# Antibody Fv substitutions against a DUF2442 domain-containing protein

The target was a DUF2442 domain-containing protein from Sphingomonadaceae.

Target sequence (residues unprefixed): MIVPLDHTICDVRFERRSLCVELGDGRLLCAPLEWFPILNAAKAGQLDGFEIAGDGLSISWPDLGETVSSDFLLARRTGSEKML

Starting Fv (heavy chain H:, light chain L:, each numbered sequentially): VH: QVQLVQSGAEVKKPGSSVKVSCKASGGTYTSNEMSWVRQAPGQGLEWMGWIRRFSGSTNYAQKFQGRVIITADESSNTAYMELNSLKSEDTAVYYCAKEVYRPSPDGEYFYVRGLAIWGQGTMVTVSS VL: DIVLTQTPLSLPVSLGDQASISCRSSQSLVYSAGNTRLHWYLQKPGQSPKLLIYKVSNRASGVPDRFSGSGSGTDFTLKISRVEAEDLGVYFCSQDMFGSPRTFGAGTKLELK

A model of the two together, with the target as the first chain:
């Protein structure tokens, strides 16, 4: 029996130069900050200014104008997406 | 595997401060979050707080709010825990500890949310 | 804070016995299926704690399969199928639910009769 999928975001961290997101089903999705030019240029204190949406499916940085969804991160992990 | 090496034992007088260091070396796939946990003689484990090294963000247990300062020096890969206004009740072994990532069968990673890596501990004795 | 209550506080055994340690949480530790935030540590005399089990039932690296964890919501159990001398020490349960400070149970000392 496999664990049911849960794409809600339960933790957000920055590990070296990557955005790392823990999903409700326990998976860790890490994406290089280079994929997100606004985040890549931001200072560490600005990166901590995120909010997780009420439905748990996206992260926004209101002061930076950036939003990242769990589905975007999941789609990119396969390597089938266009280059950013 | 990452190893955490802490500074040596200290004997302190009440009212003073102590600063314990924790240097990380080796290993891959470790979280940037470091926790500090203490254990008074013959007692259980008590979480004090964490620091997320790259941002400098901290979170302290309410009991220690105002007395503990957790910092990090990224260039030396070292975290520090400073406890001020020491009392005899602060006599304890102080540990640093970290989570790790682990690969999943699907080729993805997940946090091992338990504290998988512990320092050797630093005994701090507070006595007159 | 989330209180973890361990029973028993002392567990005398003979080598080869099965051992069972309980941990009860003051509130649910379930974030979602597969993400229940209860962990187990062993602290051998004179040593730092070592992670045994994370998220209820997942053995940490290098932990023998005689250790198993189970439980639901608020009630959790650690079992040792055949106690060996290297298993003696103090066992702690711990939780790290989001929005709460991490806490530990008071410990269960596994010791020879």
């Amino acid at each position: 029996m496999i664990v049911p999928l849960d794409h809600t975001i339960c933790d957000v961290r920055f590990e070296r130069r990557s955005l790392c997101v823990e999903l409700g089903d326990g998976r860790l999705l890490c994406a290089p900050l280079e994929w997100f030019p606004i985040l890549n240029a931001a200072k560490a204190g600005q990166l901590d200014g995120f909010e997780i949406a009420g439905d748990g499916l996206s992260i926004s940085w209101p002061d930076l104008g950036e939003t990242v969804s769990s589905d975007f991160l999941l789609a990119r992990r396969t390597g089938s997406e266009k280059m950013l | 595997q990452v190893q955490l090496v802490q500074s040596g034992a200290e004997v302190k007088k009440p009212g003073s401060s102590v600063k314990v260091s924790c240097k990380a070396s080796g290993g891959t796939y470790t979280s940037n979050e470091m926790s500090w946990v203490r254990q008074a003689p013959g007692q259980g484990l008590e979480w004090m707080g964490w620091i997320r090294r790259f941002s400098g963000s901290t979170n302290y247990a309410q009991k220690f709010q105002g007395r503990v300062i957790i910092t990090a020096d990224e260039s030396s890969n070292t975290a520090y825990m400073e406890l001020n206004s020491l009392k005899s009740e602060d006599t304890a072994v102080y540990y640093c500890a970290k989570e790790v990532y682990r690969p999943s069968p699907d080729g993805e990673y997940f946090y091992v949310r338990g504290l998988a890596i512990w320092g050797q501990g630093t005994m701090v004795t507070v006595s007159s | 804070d989330i209180v973890l209550t361990q029973t028993p506080l002392s567990l005398p055994v003979s080598l080869g016995d099965q051992a069972s340690i309980s941990c009860r949480s003051s509130q649910s530790l379930v974030y979602s299926a597969g993400n229940t935030r209860l962990h187990w540590y062993l602290q051998k005399p004179g040593q730092s704690p070592k992670l045994l089990i994370y998220k209820v039932s997942n053995r940490a690296s290098g932990v023998p399969d005689r250790f198993s964890g189970s439980g639901s919501g608020t009630d959790f159990t650690l079992k040792i199928s055949r106690v060996e001398a290297e298993d003696l020490g103090v066992y702690f349960c711990s939780q790290d639910m989001f929005g709460s400070p991490r806490t530990f149970g008071a410990g269960t000392k596994l010791e020879l009769k």

All structures and binding effects were computed, not measured.

## H:S31Y, H:N32F, H:F110Q and H:Y111R

Predicted affinity declined from that of the parent sequence, here the starting Fv. The mutant added aromatic rings to CDR-H1 and removed two from CDR-H3. Neither design had a reliable binding pose, so contacts could not explain the difference.

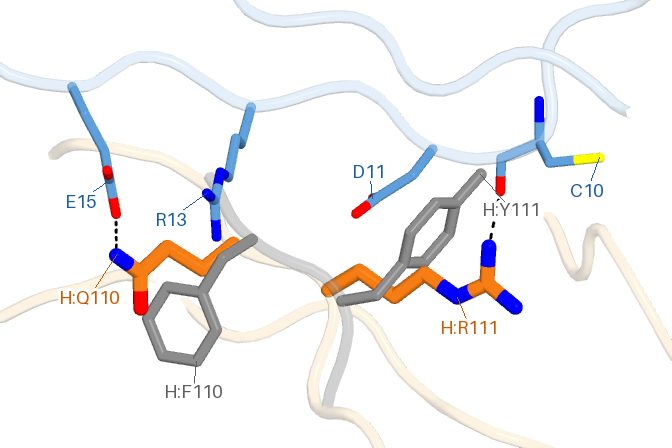
H:Y111R and H:F110Q near target C10, D11, R13 and E15, with the parent overlaid on the mutant's pose; old side chains are gray, new ones orange and target residues blue. The close-ups each come from a single predicted structure, whose polar contacts are dashed; the text goes by what most predictions agree on, which may be fewer bonds.

## H:R52T, H:F54Y, H:Y101N and L:N35S

With these substitutions in place, predicted binding fell. CDR-H2 lost a positive charge and gained hydroxyls, while CDR-H3 and CDR-L1 each received a smaller polar residue. The pose remained uncertain.

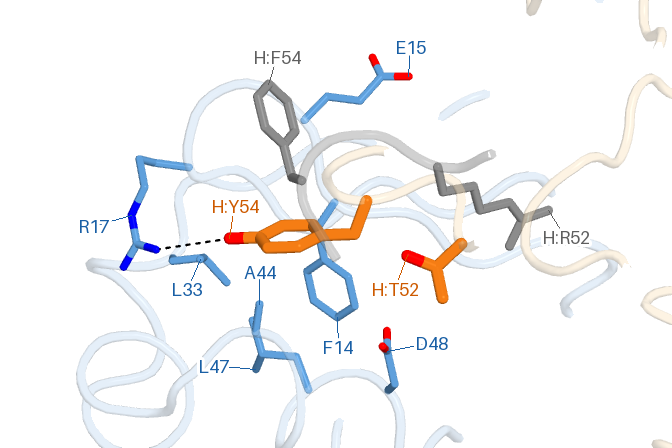
H:F54Y and H:R52T near target F14, E15, R17, L47 and D48.

## H:Y101R, H:F110L, H:Y111K and H:R113W

This set weakened predicted affinity. It replaced three CDR-H3 aromatics, two with basic residues, and exchanged an arginine for tryptophan. Again, there were no dependable contacts to interpret.

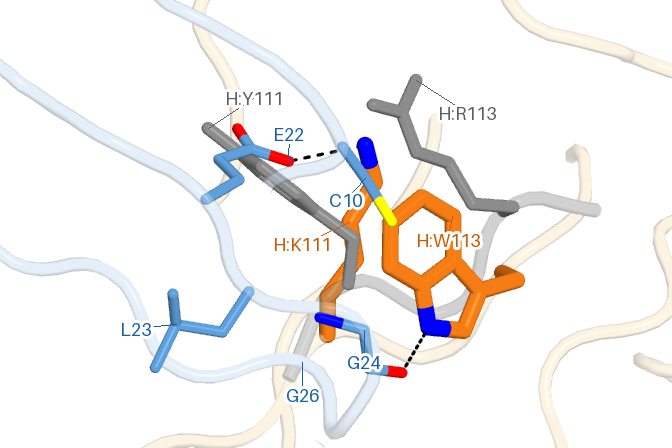
H:R113W and H:Y111K near target C10, E22 and G24, with the parent overlaid on the mutant's pose.

## H:Y111F and L:N35D

The prediction was a decline from the parent sequence. Removing a CDR-H3 hydroxyl and adding a CDR-L1 charge still left the binding mode unresolved.

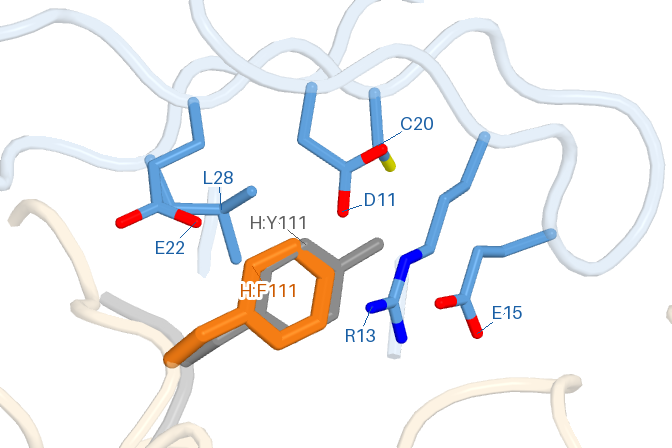
H:Y111F near target R13, E15, E22 and L28.

## H:E108D, H:F110Y, L:Y31K and L:F98P

With these four in place, predicted binding rose sharply, and a credible pose emerged. In CDR-H3, H:D108 packed against target L29 and R77 and formed a salt bridge with R77, while H:Y110 grazed G26 and L28. Neither new light-chain residue made steady contact.

The shorter acid may have suited R77, although its contribution was not isolated. This mutant became the parent sequence.

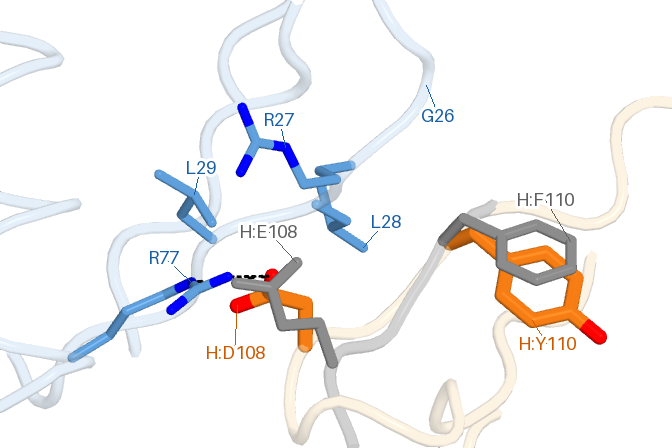
H:E108D and H:F110Y near target G26, L28, L29 and R77.

## H:E99Q, H:D108N, H:Y110L and L:S32R

These substitutions greatly weakened predicted affinity, and the pose became unreliable. In the parent, H:E99 and H:D108 had formed salt bridges with R13 and R77, which neutral amides cannot do. The mutant also replaced lightly contacting H:Y110, and L:S32, which had hydrogen-bonded to the G24 backbone. Lost charge pairing was a plausible cause.

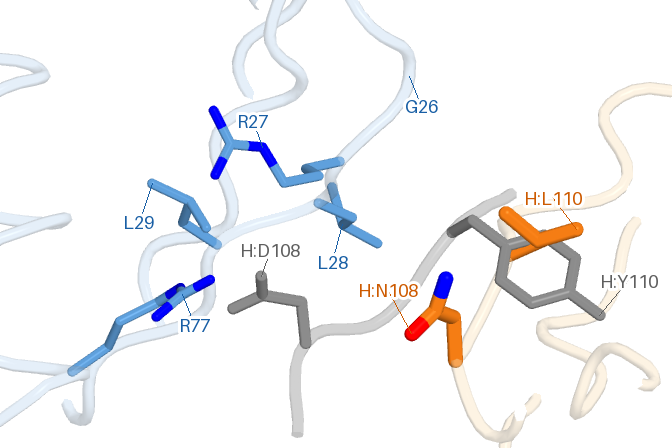
H:D108N and H:Y110L near target L28, L29 and R77, overlaid on the parent's pose.

## H:R52Y, H:F54R, H:D108E and H:Y109F

Predicted affinity declined steeply, leaving no trustworthy pose. H:F54 had packed against F14, R17 and L47, a partly hydrophobic patch with its own positive charge, probably a poor site for arginine. H:R52 had rested against R13 despite their like charges. The other changes lengthened the acid facing R77 and removed the hydroxyl from H:Y109, which had packed on L28 and C30.

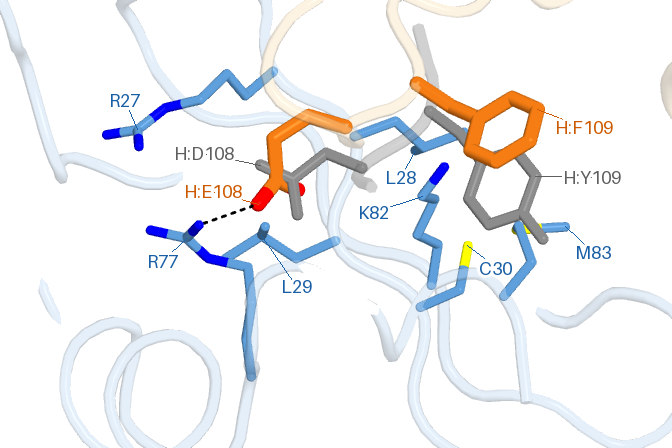
H:Y109F and H:D108E near target L28, L29, C30 and R77.

## H:S57R and H:D108E

With this pair in place, predicted binding fell sharply and the pose was lost. H:S57 in CDR-H2 had hydrogen-bonded to D48. Arginine offered a complementary charge but may have been too long; alternatively, glutamate may have fitted less well beside R77.

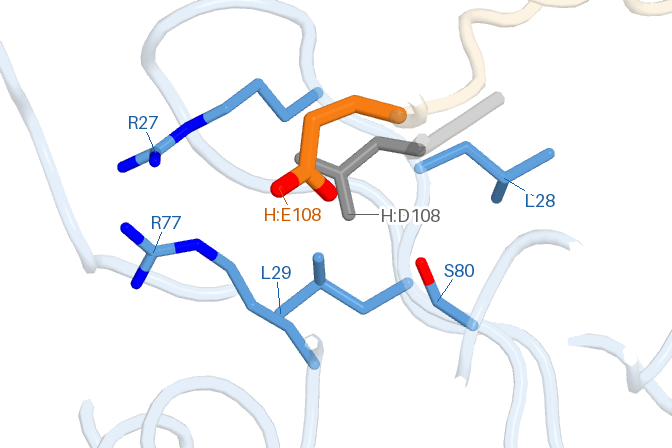
H:D108E near target R27, L29 and R77.

## H:R53L, H:S55T, H:G107F and H:V112I

This set improved predicted affinity. H:T55 retained serine's hydrogen bond to D48 and added packing against helical A44 and D48, consistent with its extra methyl group. H:F107 brushed R77 and E81, while H:53 and H:112 still made no steady contact.

Elsewhere, H:E33 gained packing on R13, and H:D108 lost its packing but kept its salt bridge. All four substitutions were carried forward, with none individually credited.

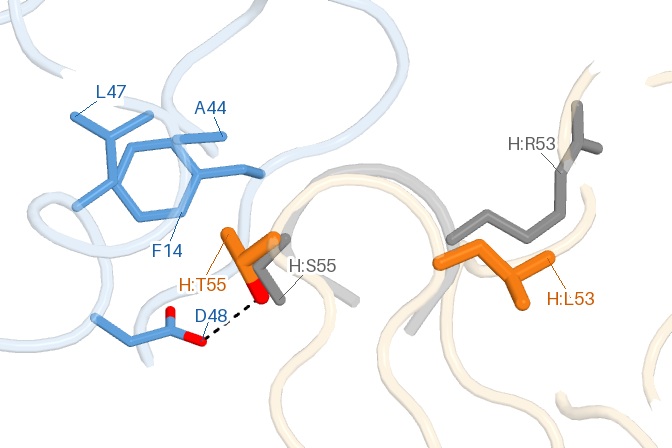
H:S55T and H:R53L near target F14, A44, L47 and D48.

## H:N32K, H:F54I, H:D106W and L:K55R

The prediction was a large decline from the parent sequence, with no reliable pose. H:N32 had hydrogen-bonded to the F14 backbone and to E15, and H:F54 had covered F14, R17 and L47. Lysine and isoleucine may have matched those shapes poorly. H:D106 and L:K55 had made only marginal contact with R77 and E22, respectively.

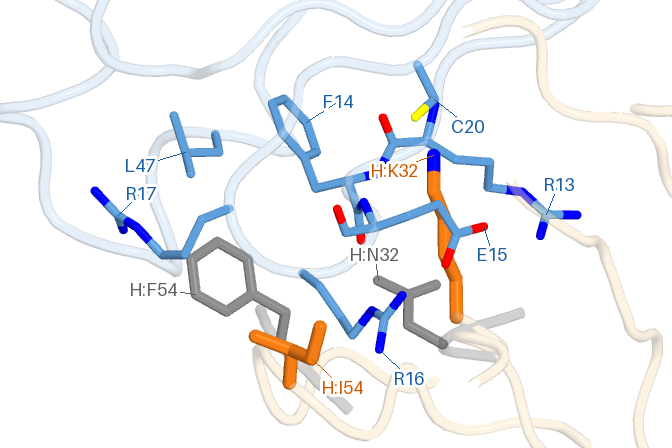
H:F54I and H:N32K near target F14, E15, R17 and L47, overlaid on the parent's pose.

## H:E33Q, H:E99Q, H:F107N and H:Y111T

With these in place, predicted binding dropped heavily and the pose became uncertain. Both glutamates had formed salt bridges with R13, so neutralizing them together probably mattered. Also removed were the H:Y111 side chain, which had packed on R13 and L28 and hydrogen-bonded to E15, and the peripheral H:F107 ring.

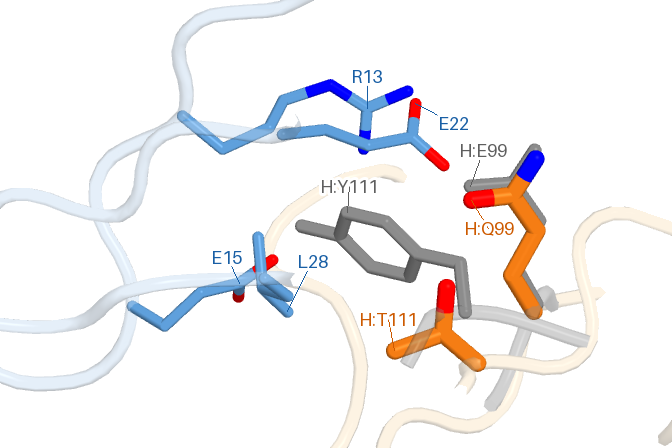
H:Y111T and H:E99Q near target R13, E15, E22 and L28, overlaid on the parent's pose.

## H:D108E, H:R113H, L:A33T and L:G34F

These changes weakened predicted affinity, although a pose persisted. H:E108 formed salt bridges with both R27 and R77, and L:F34 packed on V3 and D25, while L:T33 lost alanine's slight contact with V3.

However, H:H113 exchanged arginine's salt bridges with D11 and E22 for a hydrogen bond and packing at E22 alone. L:R37 also approached the like-charged R13. These costs may have outweighed the new contacts.

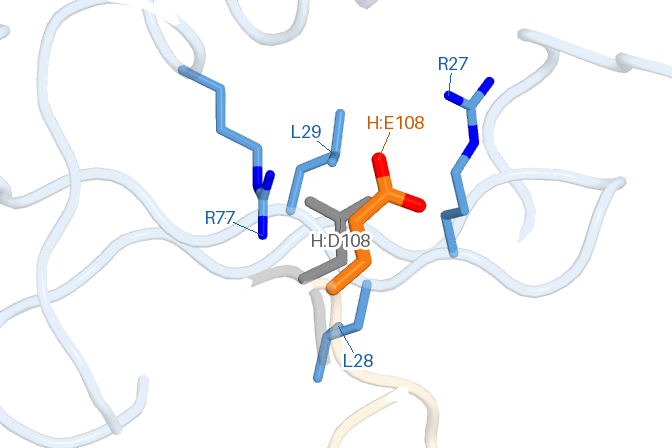
H:D108E near target R27, L29 and R77.

## H:N32M, H:T55M, H:D108Q and L:S32K

Predicted affinity fell far below that of the parent sequence, and no dependable pose remained. Methionine could not reproduce the side-chain hydrogen bonding of H:N32 at F14 or H:T55 at D48, and glutamine lacked the charge to pair with R77. Any of these could have contributed. L:S32 had only skimmed D6 and G24.

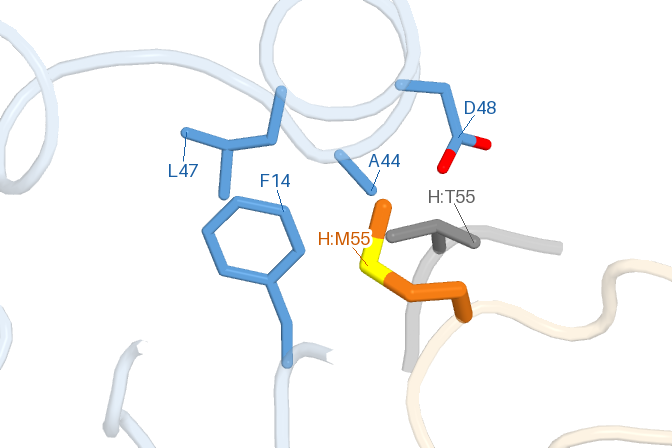
H:T55M near target F14, A44, L47 and D48.

## H:R52K, H:Y101K, H:R113N and L:S32H

With this set in place, predicted binding fell steeply. H:K52 formed a salt bridge with D48 in place of arginine's packing on R13. L:H32 gained hydrogen bonds to D6 and T8 and packing on C10 and G24.

Against those gains, H:K101 retained little of tyrosine's packing on E15 and L28, H:N113 lost the D11 and E22 salt bridges, and H:S31 lost its hydrogen bond to R13. Peripheral additions apparently could not offset losses along the target's strands.

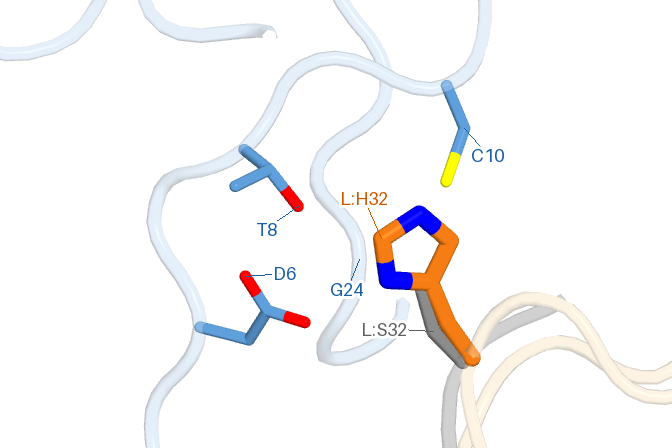
L:S32H near target D6, T8, C10 and G24.

## H:F107G and H:Y111E

This pair improved predicted affinity, and the pose shifted. The restored H:G107 made a backbone-to-backbone hydrogen bond with S80, replacing phenylalanine's faint contacts. H:E111 had no steady contact, giving up tyrosine's interactions with R13, E15 and L28.

H:Y101 now hydrogen-bonded to R13 and E15, and H:T55 packed on F14. The H:E33 salt bridge to R13 and the H:Y109 backbone bond to L28 disappeared. The gain may therefore have come from reseating the interface as a whole. This mutant became the parent sequence.

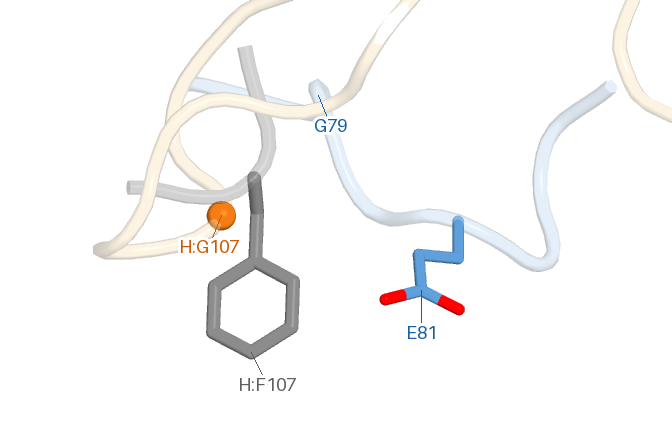
H:F107G near target G79 and E81.

## H:E111L and L:G34S

The prediction was a large decline from the parent sequence. Neither original residue had made steady contact, whereas H:L111 packed on R13 and L:S34 brushed V3, G24 and D25.

The pose shifted, restoring the H:E33 salt bridge and the H:Y109 bond to L28. However, H:R52 lost its V12 backbone hydrogen bond and R13 packing, and H:T55 left F14. The added contacts seem to have accompanied a less favorable orientation.

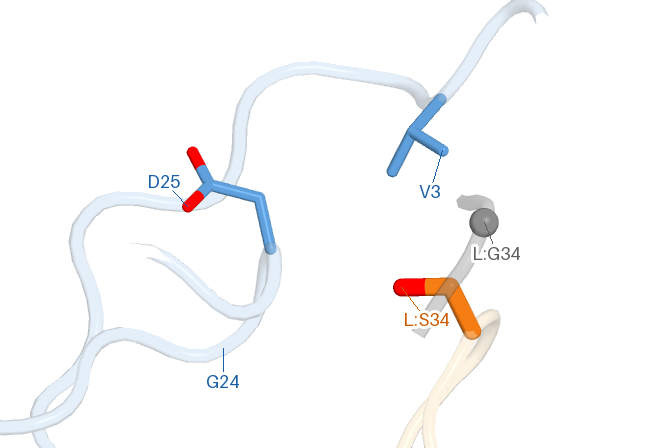
L:G34S near target V3, G24 and D25.

## H:Y29Q, H:S31I, H:Y109T and L:N35S

With these four in place, predicted binding fell sharply, and the pose moved. H:I31 lost serine's hydrogen bond to R13. L:S35, perhaps too short, lost asparagine's bond to the G24 backbone and its packing on D25 and G26.

H:Q29 contacted R16 instead of E81, while H:T109 kept R27 and added L29. The H:N32 and H:G107 backbone bonds to E15 and S80 also disappeared, suggesting disruption across several loops.

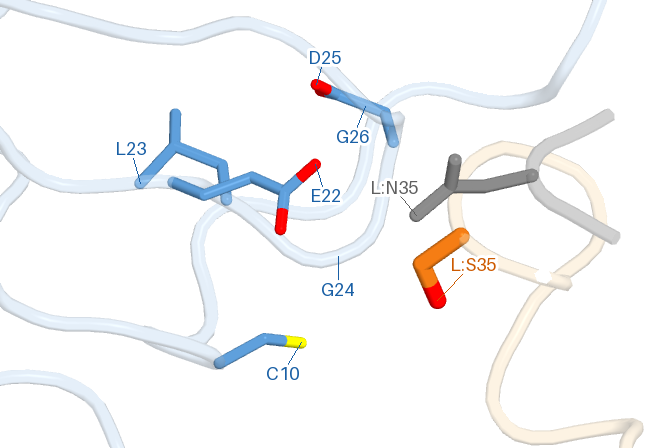
L:N35S near target C10, G24, D25 and G26.

## The final design

The best design was the mutant that introduced H:F107G and H:Y111E. Relative to the start, it carried H:R53L, H:S55T, H:E108D, H:F110Y, H:Y111E, H:V112I, L:Y31K and L:F98P. Its predicted binding was far better, and its modelled interface was moderately confident.

Final sequence: VH: QVQLVQSGAEVKKPGSSVKVSCKASGGTYTSNEMSWVRQAPGQGLEWMGWIRLFTGSTNYAQKFQGRVIITADESSNTAYMELNSLKSEDTAVYYCAKEVYRPSPDGDYYEIRGLAIWGQGTMVTVSS VL: DIVLTQTPLSLPVSLGDQASISCRSSQSLVKSAGNTRLHWYLQKPGQSPKLLIYKVSNRASGVPDRFSGSGSGTDFTLKISRVEAEDLGVYFCSQDMPGSPRTFGAGTKLELK

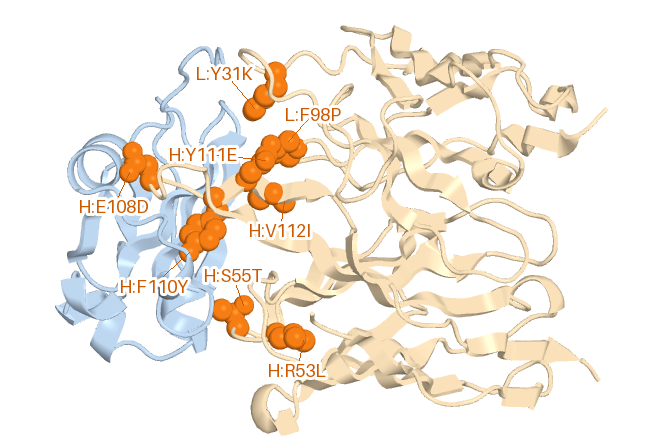
The final complex, with the target pale blue, the binder pale orange and side chains that differ from the start as orange spheres.

## What the predictions favored

Because substitutions came in groups, these preferences were inferences. The predictions favored acids facing the target's arginines, especially H:E99 at R13 and H:D108 at R77. Basic H:R52 and L:R37 paired with D11 and E22.

Aromatics covered the hydrophobic patches: H:F54 on F14, H:Y101 on L28 and L84, and H:Y110 on L28, C30 and L84. Compact polar residues supplied hydrogen bonds, from H:S31 to R13, H:N32 to E15, and L:S32 and L:N35 to the G24 backbone. Threonine at H:55 packed against F14 and D48, and glycine at H:107 with glutamate at H:111 accompanied the best pose.

The predictions disfavored neutralizing H:E99 or H:D108, replacing the H:F54 or H:Y101 rings, and putting long side chains in place of compact hydrogen-bonding ones. Extra contacts at the edge were a poor trade when those along the target's strands were lost.